Interviewer: The starting design is a 92-residue minibinder: SVFKRVDKLMKEAGAKVGQILPESSPEEEERAAKEIKKIALKWLDKMIEVAKEDGELLAVVEEAKKNVEKAKITLDVQRTLRELPKKVAALQ

Its target is a GIY-YIG domain-containing protein from a Candidatus Nealsonbacteria bacterium: MTNWYNFSEDLNLVPSTEGVYLLADTYHNVAYAGRADDLRKRLSEHPDPQNSCLRRKNIEYFAFEENSNSESRETELIDKYDPECNRT

Predicted starting complex, target first:
Amino acid sequence: MTNWYNFSEDLNLVPSTEGVYLLADTYHNVAYAGRADDLRKRLSEHPDPQNSCLRRKNIEYFAFEENSNSESRETELIDKYDPECNRT
Amino acid sequence: SVFKRVDKLMKEAGAKVGQILPESSPEEEERAAKEIKKIALKWLDKMIEVAKEDGELLAVVEEAKKNVEKAKITLDVQRTLRELPKKVAALQ
């Protein structure tokens, strides 16, 4: 997992690869964990999220990890962080 | 104000704690839990020093310190720090 990047500045650093990502608020509290077949495409969409929980939060930061086993890794991150916006 | 100073410290604590990943192996998790607690307690002590003149704010931060001291896993520390800004905001 990378260190925290800022949505306002760092999206161009994200590779177009399969992996997992974390979204965090201004306190760096992890609000969401997800996976994508294309990290760059997926993270470019999150500044305008469809998830209502994420819309209500001030999401400023992301982190990512290139990982070809992204489904398994996403499950692990959800279990370990218990992110508020992954709950149903 | 004292609330702005504590808010800045909460953001700094989050930035440092956010570098510590939860781990799957028991040995790695034990190391991560010890490290996250050490960092969180350092920043909570700084918040207590700032908050000492505001009894309600001090009580909220001291409760968070007690909860971190009891924590056995990284997630319990992270949950405590996730809830702290909400509790501080409720005083305003």

How does the binder sit?

Designer: All structures and outcomes here are computed predictions, not measurements. On binder helix 1, D7, M10, K11 and A15 gather around the target's T26, Y27 and H28 loop, while binder P22 rests against target K80 and Y81. On helix 4, binder L75 and Q78 also meet target Y81, and binder R79 and K86 form salt bridges with target D82 and E84, respectively.

Interviewer: The first step changes the binder's G to A at position 18 and L to F at position 81. Is it a weaker binder?

Designer: It is predicted to be far stronger, in fact, and becomes the running best. Glycine only grazes target W4, whereas alanine's methyl group lies against W4 and H28. Binder F81 gains a backbone hydrogen bond to target N29, and binder R82 bonds to the backbone of target Y81. This step cannot separate the two substitutions' contributions.

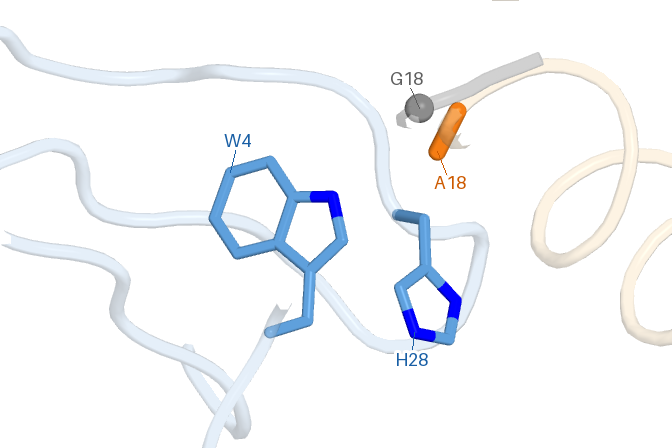
G to A at position 18 beside target W4 and H28, with the old residue gray, the new orange and the target's blue. Dashes in these pictures mark polar contacts in a single prediction; the text goes by what most predictions agree on, which may be fewer bonds.

Interviewer: Is the variant with I to T at position 73 and K to R at position 86 a poorer binder than the running best?

Designer: Yes, far poorer in the prediction. Position 73 has no stable target contact either way, and arginine keeps lysine's salt bridge to target E84. Elsewhere, binder S24 loses target E76 and binder Q78 loses target Y81, but the substituted residues' contacts don't explain why.

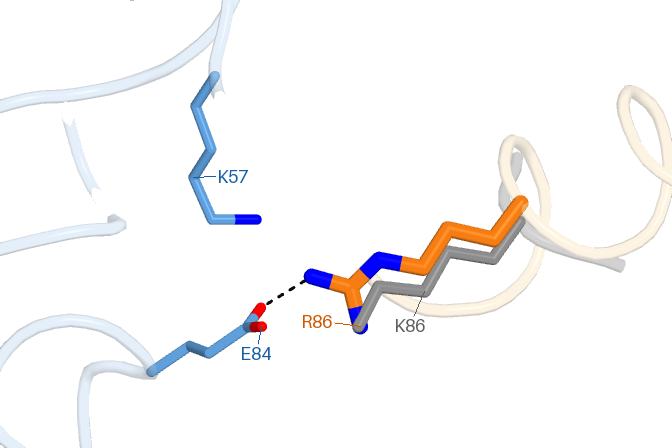
K to R at position 86, with target K57 and E84.

Interviewer: Do P to D at position 22, P to N at position 85 and K to H at position 86 leave the target bound more firmly?

Designer: No, far less firmly as modelled, with no reliable placement. The prolines' contacts with target K80, Y81 and Y27 are at stake, as is the bridge to target E84. Polar replacements may suit those packing sites poorly.

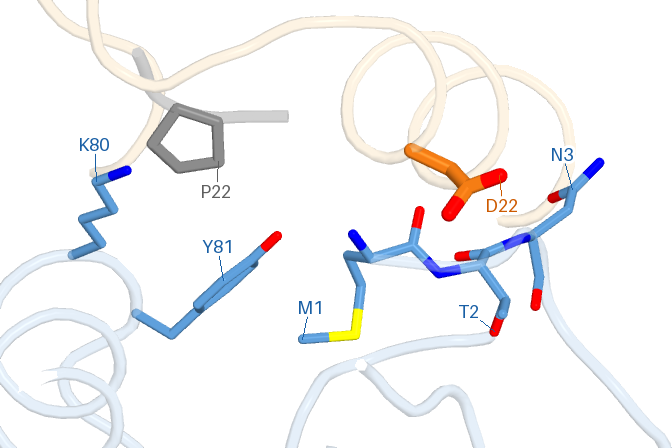
P to D at position 22, overlaid on the earlier pose near target M1, K80 and Y81.

Interviewer: With D to M at position 7, Q to Y at position 78 and R to A at position 79, is affinity gained or lost?

Designer: Much predicted affinity is lost, and the binding arrangement is uncertain. Methionine cannot reproduce aspartate's hydrogen bond to target Y27, alanine cannot bridge to target D82, and tyrosine adds bulk beside target Y81. Any of these could contribute.

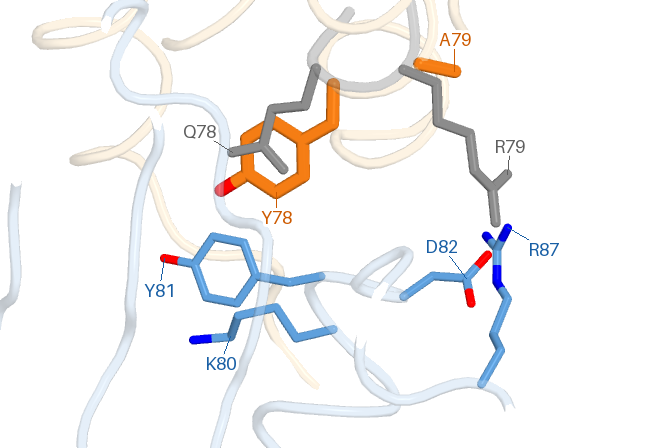
Q to Y at position 78 and R to A at position 79, with target Y81 and D82.

Interviewer: Would A to E at position 18, L to Y at position 21 and P to A at position 22 be worth keeping?

Designer: No, expected binding declines sharply, and no trustworthy pose emerges. Glutamate brings a charge to where alanine meets target W4 and H28, which may be costly, though the changes beside target Y81 could matter too.

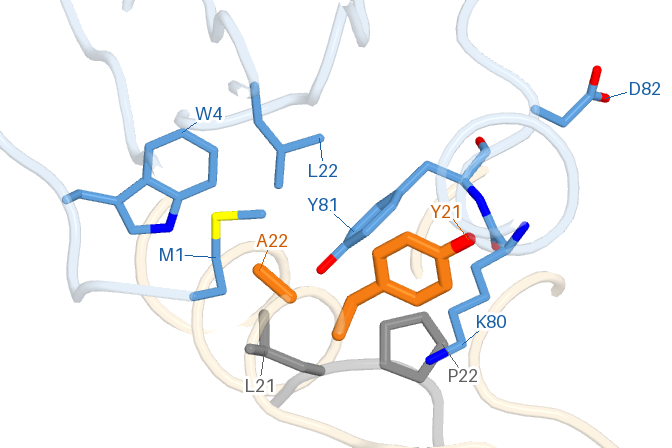
L to Y at position 21 and P to A at position 22, overlaid on the earlier pose near target M1, K80 and Y81.

Interviewer: Do L to I at position 75, F to M at position 81 and R to Y at position 82 weaken the binder?

Designer: Yes, it is predicted to be far weaker and cannot be placed with confidence. In the running best, binder R82 hydrogen-bonds to the backbone of target Y81 and D82, and binder L75 lies against both. Tyrosine probably cannot copy arginine's bonding, but its effect isn't isolated.

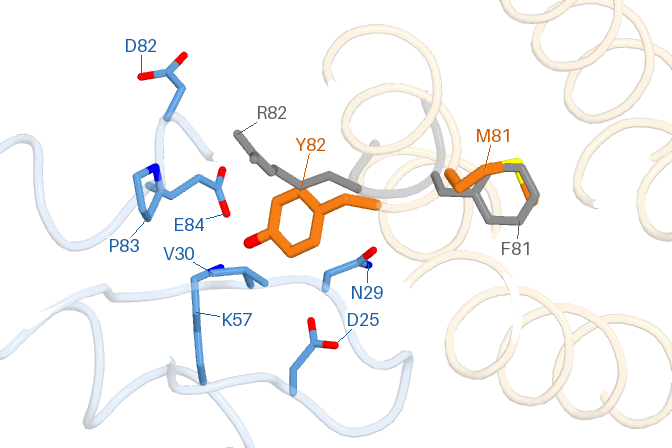
R to Y at position 82 and F to M at position 81, overlaid on the earlier pose near target N29 and D82.

Interviewer: Do P to L at position 22, K to E at position 46 and K to R at position 86 give a poorer binder?

Designer: No, a far better one by prediction, and all three carry forward in the running best. Where proline rests on target K80 and Y81, leucine reaches target M1, N3, W4 and A63. Binder L21, S24 and Q78 also gain hydrogen bonds to target K80, each involving backbone atoms. Position 46 makes no lasting contact and position 86 keeps its partners, so leucine covering a largely nonpolar patch is the likeliest explanation, though unproven.

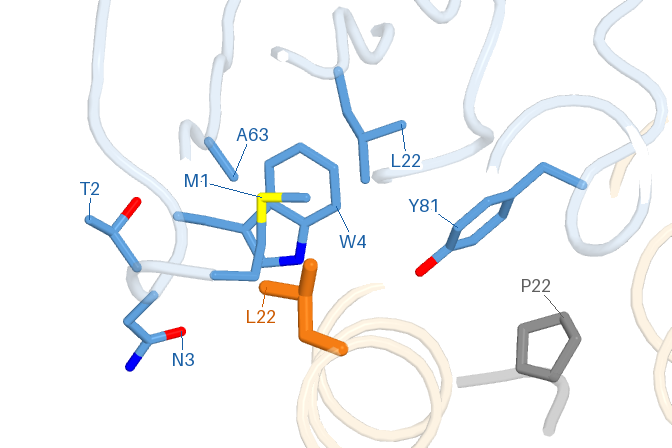
P to L at position 22, with the binders overlaid near target M1, N3, W4 and A63.

Interviewer: With A to G at position 18 and L to V at position 22, is the target held more firmly?

Designer: No, about as firmly in the prediction, so the running best stays. Glycine trades packing for a backbone hydrogen bond to target W4, and valine keeps only W4 among leucine's partners. Apparently neither alanine's methyl nor leucine's full reach is essential.

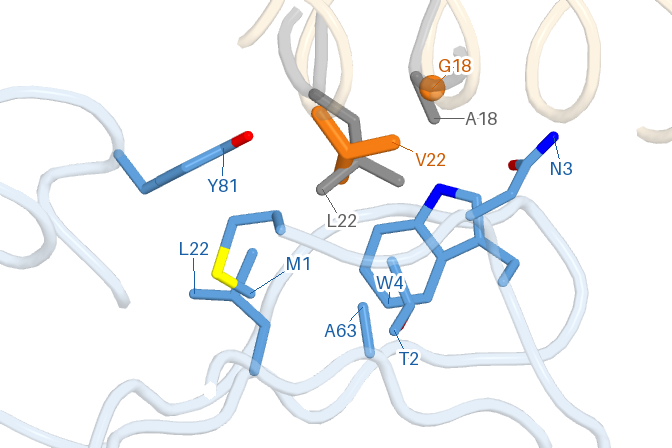
L to V at position 22 and A to G at position 18, with target M1, W4 and A63.

Interviewer: Do K to S at position 11 and L to W at position 21 gain or lose affinity?

Designer: They lose predicted affinity. Short serine scarcely reaches target T26 and Y27, where lysine's long chain lies. Tryptophan keeps the backbone bond to target K80, but binder Q78 loses target K80 and Y81. Lost packing or added bulk could be responsible.

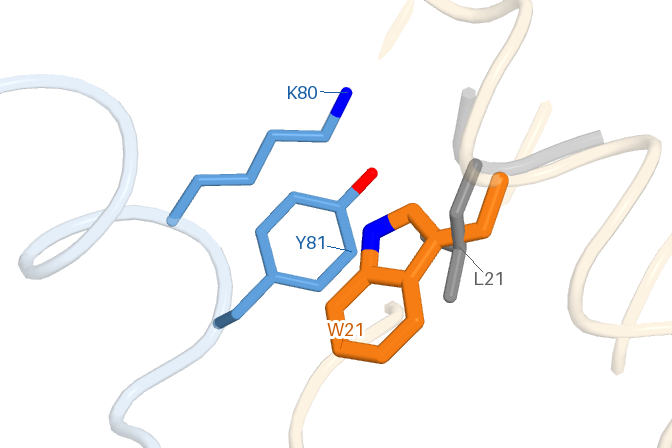
L to W at position 21, with target K80 and Y81.

Interviewer: Are L to V at position 21 and R to P at position 86 worth adopting?

Designer: Not especially; computed binding barely changes, and neither is kept. Valine preserves the backbone bond to target K80 and the packing against target Y81. Proline gives up the salt bridge to target E84 but also removes a positive charge near target K57, so those effects may cancel.

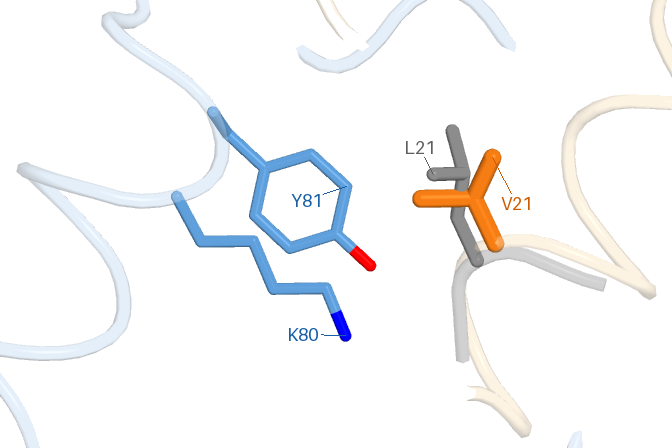
L to V at position 21, with target K80 and Y81.

Interviewer: Is the binder weaker with L to M at position 22, S to P at position 24 and L to A at position 75?

Designer: Yes, far weaker as modelled. Methionine retains only target M1 and W4. Proline, lacking serine's hydroxyl and backbone NH, loses the bonds to target K80, and alanine falls short of target Y81 and D82. Binder L21 and Q78 also slip off target Y81, suggesting that this whole patch loosens.

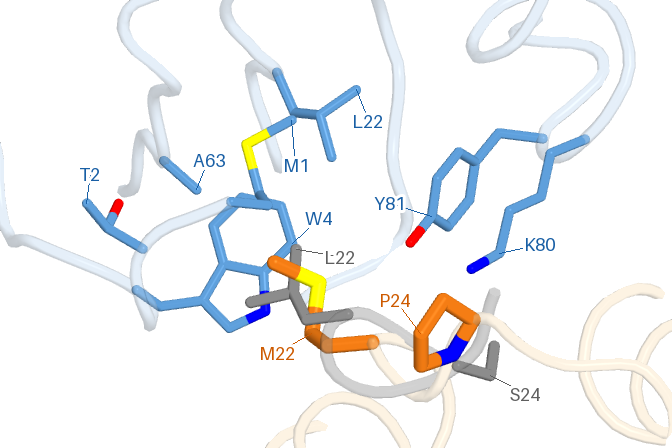
L to M at position 22 and S to P at position 24, with target M1, W4 and K80.

Interviewer: Do G to I at position 14, Q to M at position 78 and R to H at position 82 make a poorer binder?

Designer: Yes, it is predicted to be poorer. Isoleucine adds contact with target Y27 and N29. Methionine and histidine still pack, but lose the hydrogen bonds to the target backbone from K80 to D82. Extra packing seemingly doesn't compensate.

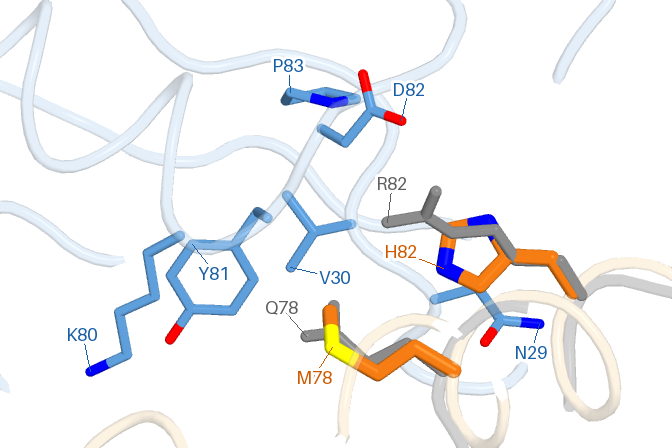
R to H at position 82 and Q to M at position 78, with target N29, K80, Y81 and D82.

Interviewer: Do A to I at position 18 and Q to H at position 78 hold the target more firmly?

Designer: No, less firmly, the prediction says. Isoleucine additionally reaches target Y81, and histidine adds target N29 and V30. Yet the glutamine's bond to target K80 goes, and binder L22 leaves target A63. Larger side chains may be displacing useful contacts.

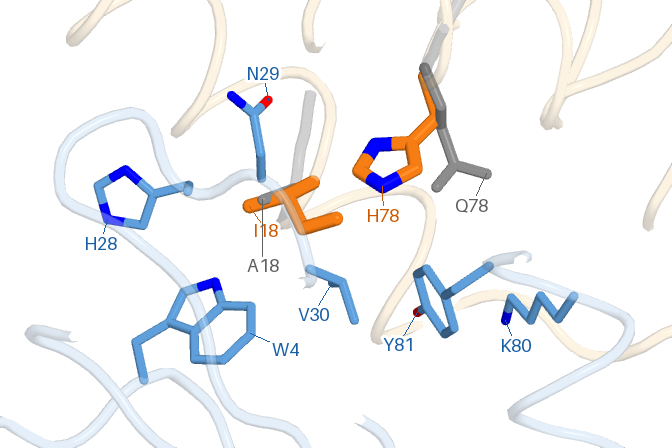
Q to H at position 78 and A to I at position 18, with target W4, H28, N29 and Y81.

Interviewer: Does affinity rise or fall with A to V at position 33 and F to L at position 81?

Designer: Neither; predicted affinity is roughly conserved, and the running best stands. Position 33 has no persistent target contact, and leucine keeps the hydrogen bond to target N29. That bond uses the binder's backbone, which may be why the ring is dispensable.

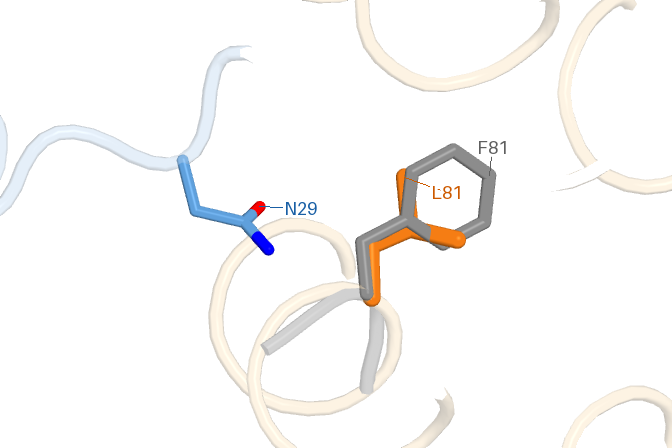
F to L at position 81, with target N29.

Interviewer: Would L to K at position 75, F to Y at position 81 and R to I at position 82 be worth keeping?

Designer: No, modelled binding declines. Lysine shifts from target Y81 and D82 toward target D79 and K80, while the new tyrosine keeps the bond to target N29. Isoleucine cannot make arginine's hydrogen bonds, and binder R79 loses its salt bridge. Letting go of target D82 plausibly accounts for the decline.

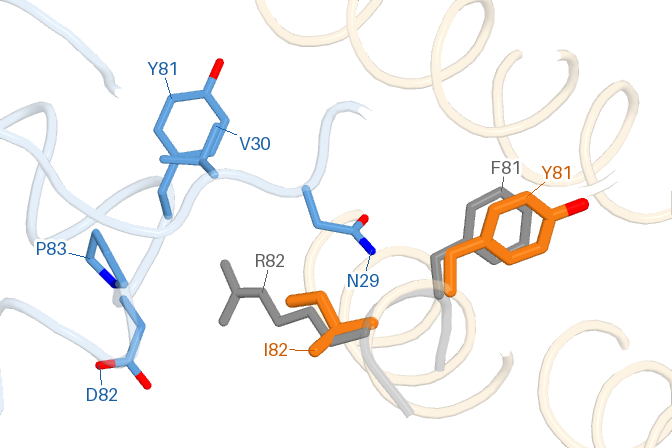
R to I at position 82 and F to Y at position 81, with target N29, Y81 and D82.

Interviewer: Do L to N at position 22 and R to F at position 82 make the binder weaker?

Designer: Yes, it is expected to be weaker. Asparagine bonds to the backbone of target T2 but abandons target N3, W4 and A63. Phenylalanine touches target N29 and E84 without arginine's hydrogen bonds. Either exchange could be the costly one.

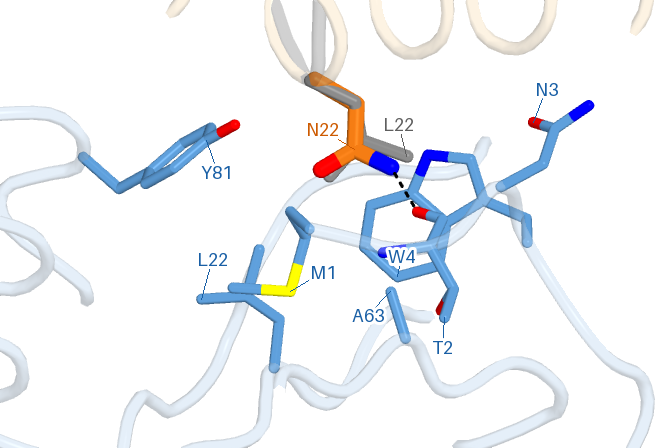
L to N at position 22, with target M1, T2, W4 and A63.

Interviewer: Is it a poorer binder with L to R at position 22 and R to L at position 82?

Designer: Yes, far poorer by prediction, with no dependable pose. The swap preserves net charge, but presumably puts a charge at the nonpolar patch around target W4 while removing hydrogen-bond donors beside target Y81 and D82.

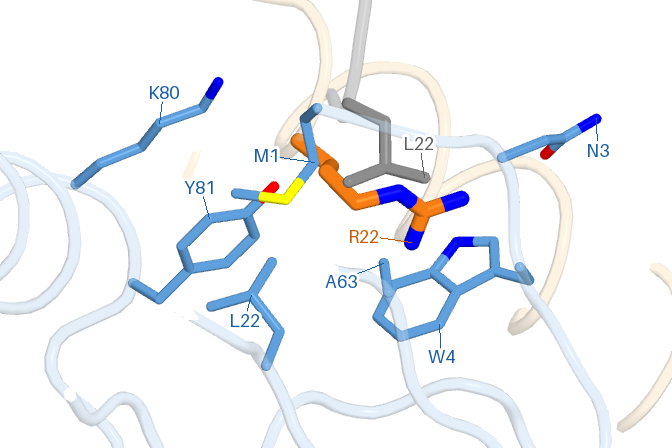
L to R at position 22, overlaid on the earlier pose near target M1, W4 and A63.

Interviewer: Is the target bound more firmly with K to L at position 11, L to W at position 21 and L to Y at position 75?

Designer: No, far less firmly as computed. Positions 11 and 21 keep their contacts. Tyrosine leaves target Y81 and hydrogen-bonds to target D82, which loses its salt bridge with binder R79. That may be a poor trade, although the tryptophan could contribute too.

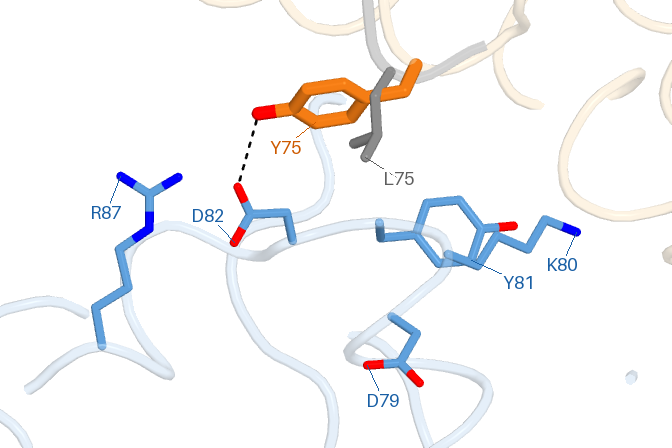
L to Y at position 75, with target Y81, D82 and R87.

Interviewer: Do G to P at position 14, L to R at position 22 and R to M at position 82 gain or lose affinity?

Designer: They lose a great deal of predicted affinity, and the placement is unresolved. Proline may distort helix 1 near target Y27 and H28, arginine again replaces the leucine facing target W4, and methionine lacks arginine's donors for the target backbone.

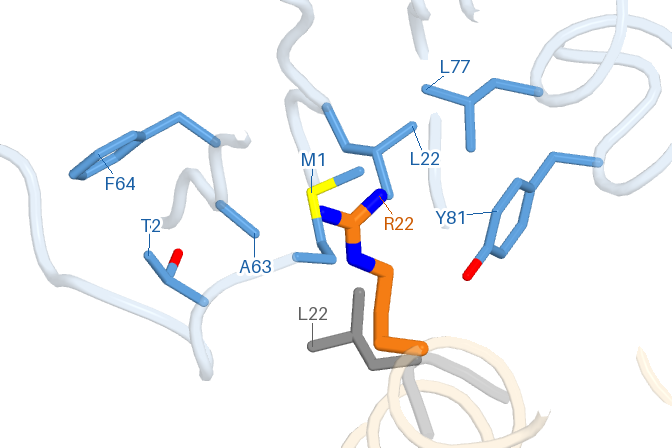
L to R at position 22, overlaid on the earlier pose near target M1, A63 and Y81.

Interviewer: Which design is best overall?

Designer: The one from the seventh step: SVFKRVDKLMKEAGAKVAQILLESSPEEEERAAKEIKKIALKWLDEMIEVAKEDGELLAVVEEAKKNVEKAKITLDVQRTFRELPRKVAALQ

It carries G to A at position 18, P to L at position 22, K to E at position 46, L to F at position 81 and K to R at position 86. It is predicted to bind far better than the start, with a confidently modelled interface.

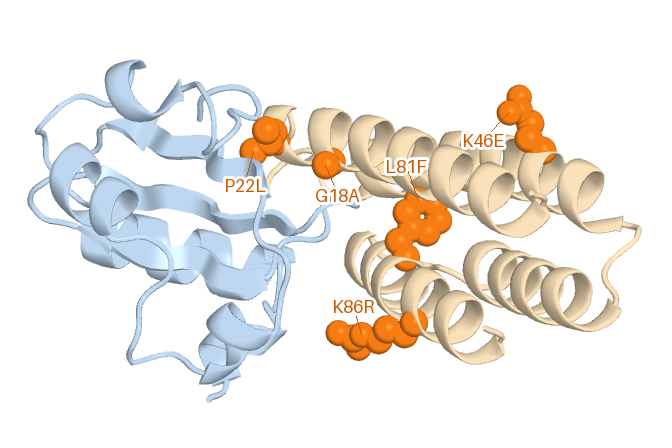
The whole complex, with the target pale blue, the binder pale orange and side chains that differ from the start as orange spheres.

Interviewer: What does this target want from a binder?

Designer: The substitutions come in groups, so preferences at single positions are inferences. The predictions favor an aliphatic side chain at binder position 22 against target W4: leucine, or valine in the pairing seen here. Along target K80 to D82, they favor binder L75 for packing, R79 for a salt bridge, and S24, Q78 and R82 for hydrogen bonds. Binder D7, M10, K11 and P85 surround target Y27, supplying a hydrogen bond and close packing.

There is predicted latitude for alanine or glycine at binder position 18, leucine or valine at 21, and phenylalanine or leucine at 81, and the salt bridge from 86 appears optional. The predictions disfavor variants with larger residues at 14 or 18, aromatics at 21, charged or polar residues at 22, or any of the replacements seen at 75, 78 and 82, even when these add new contacts.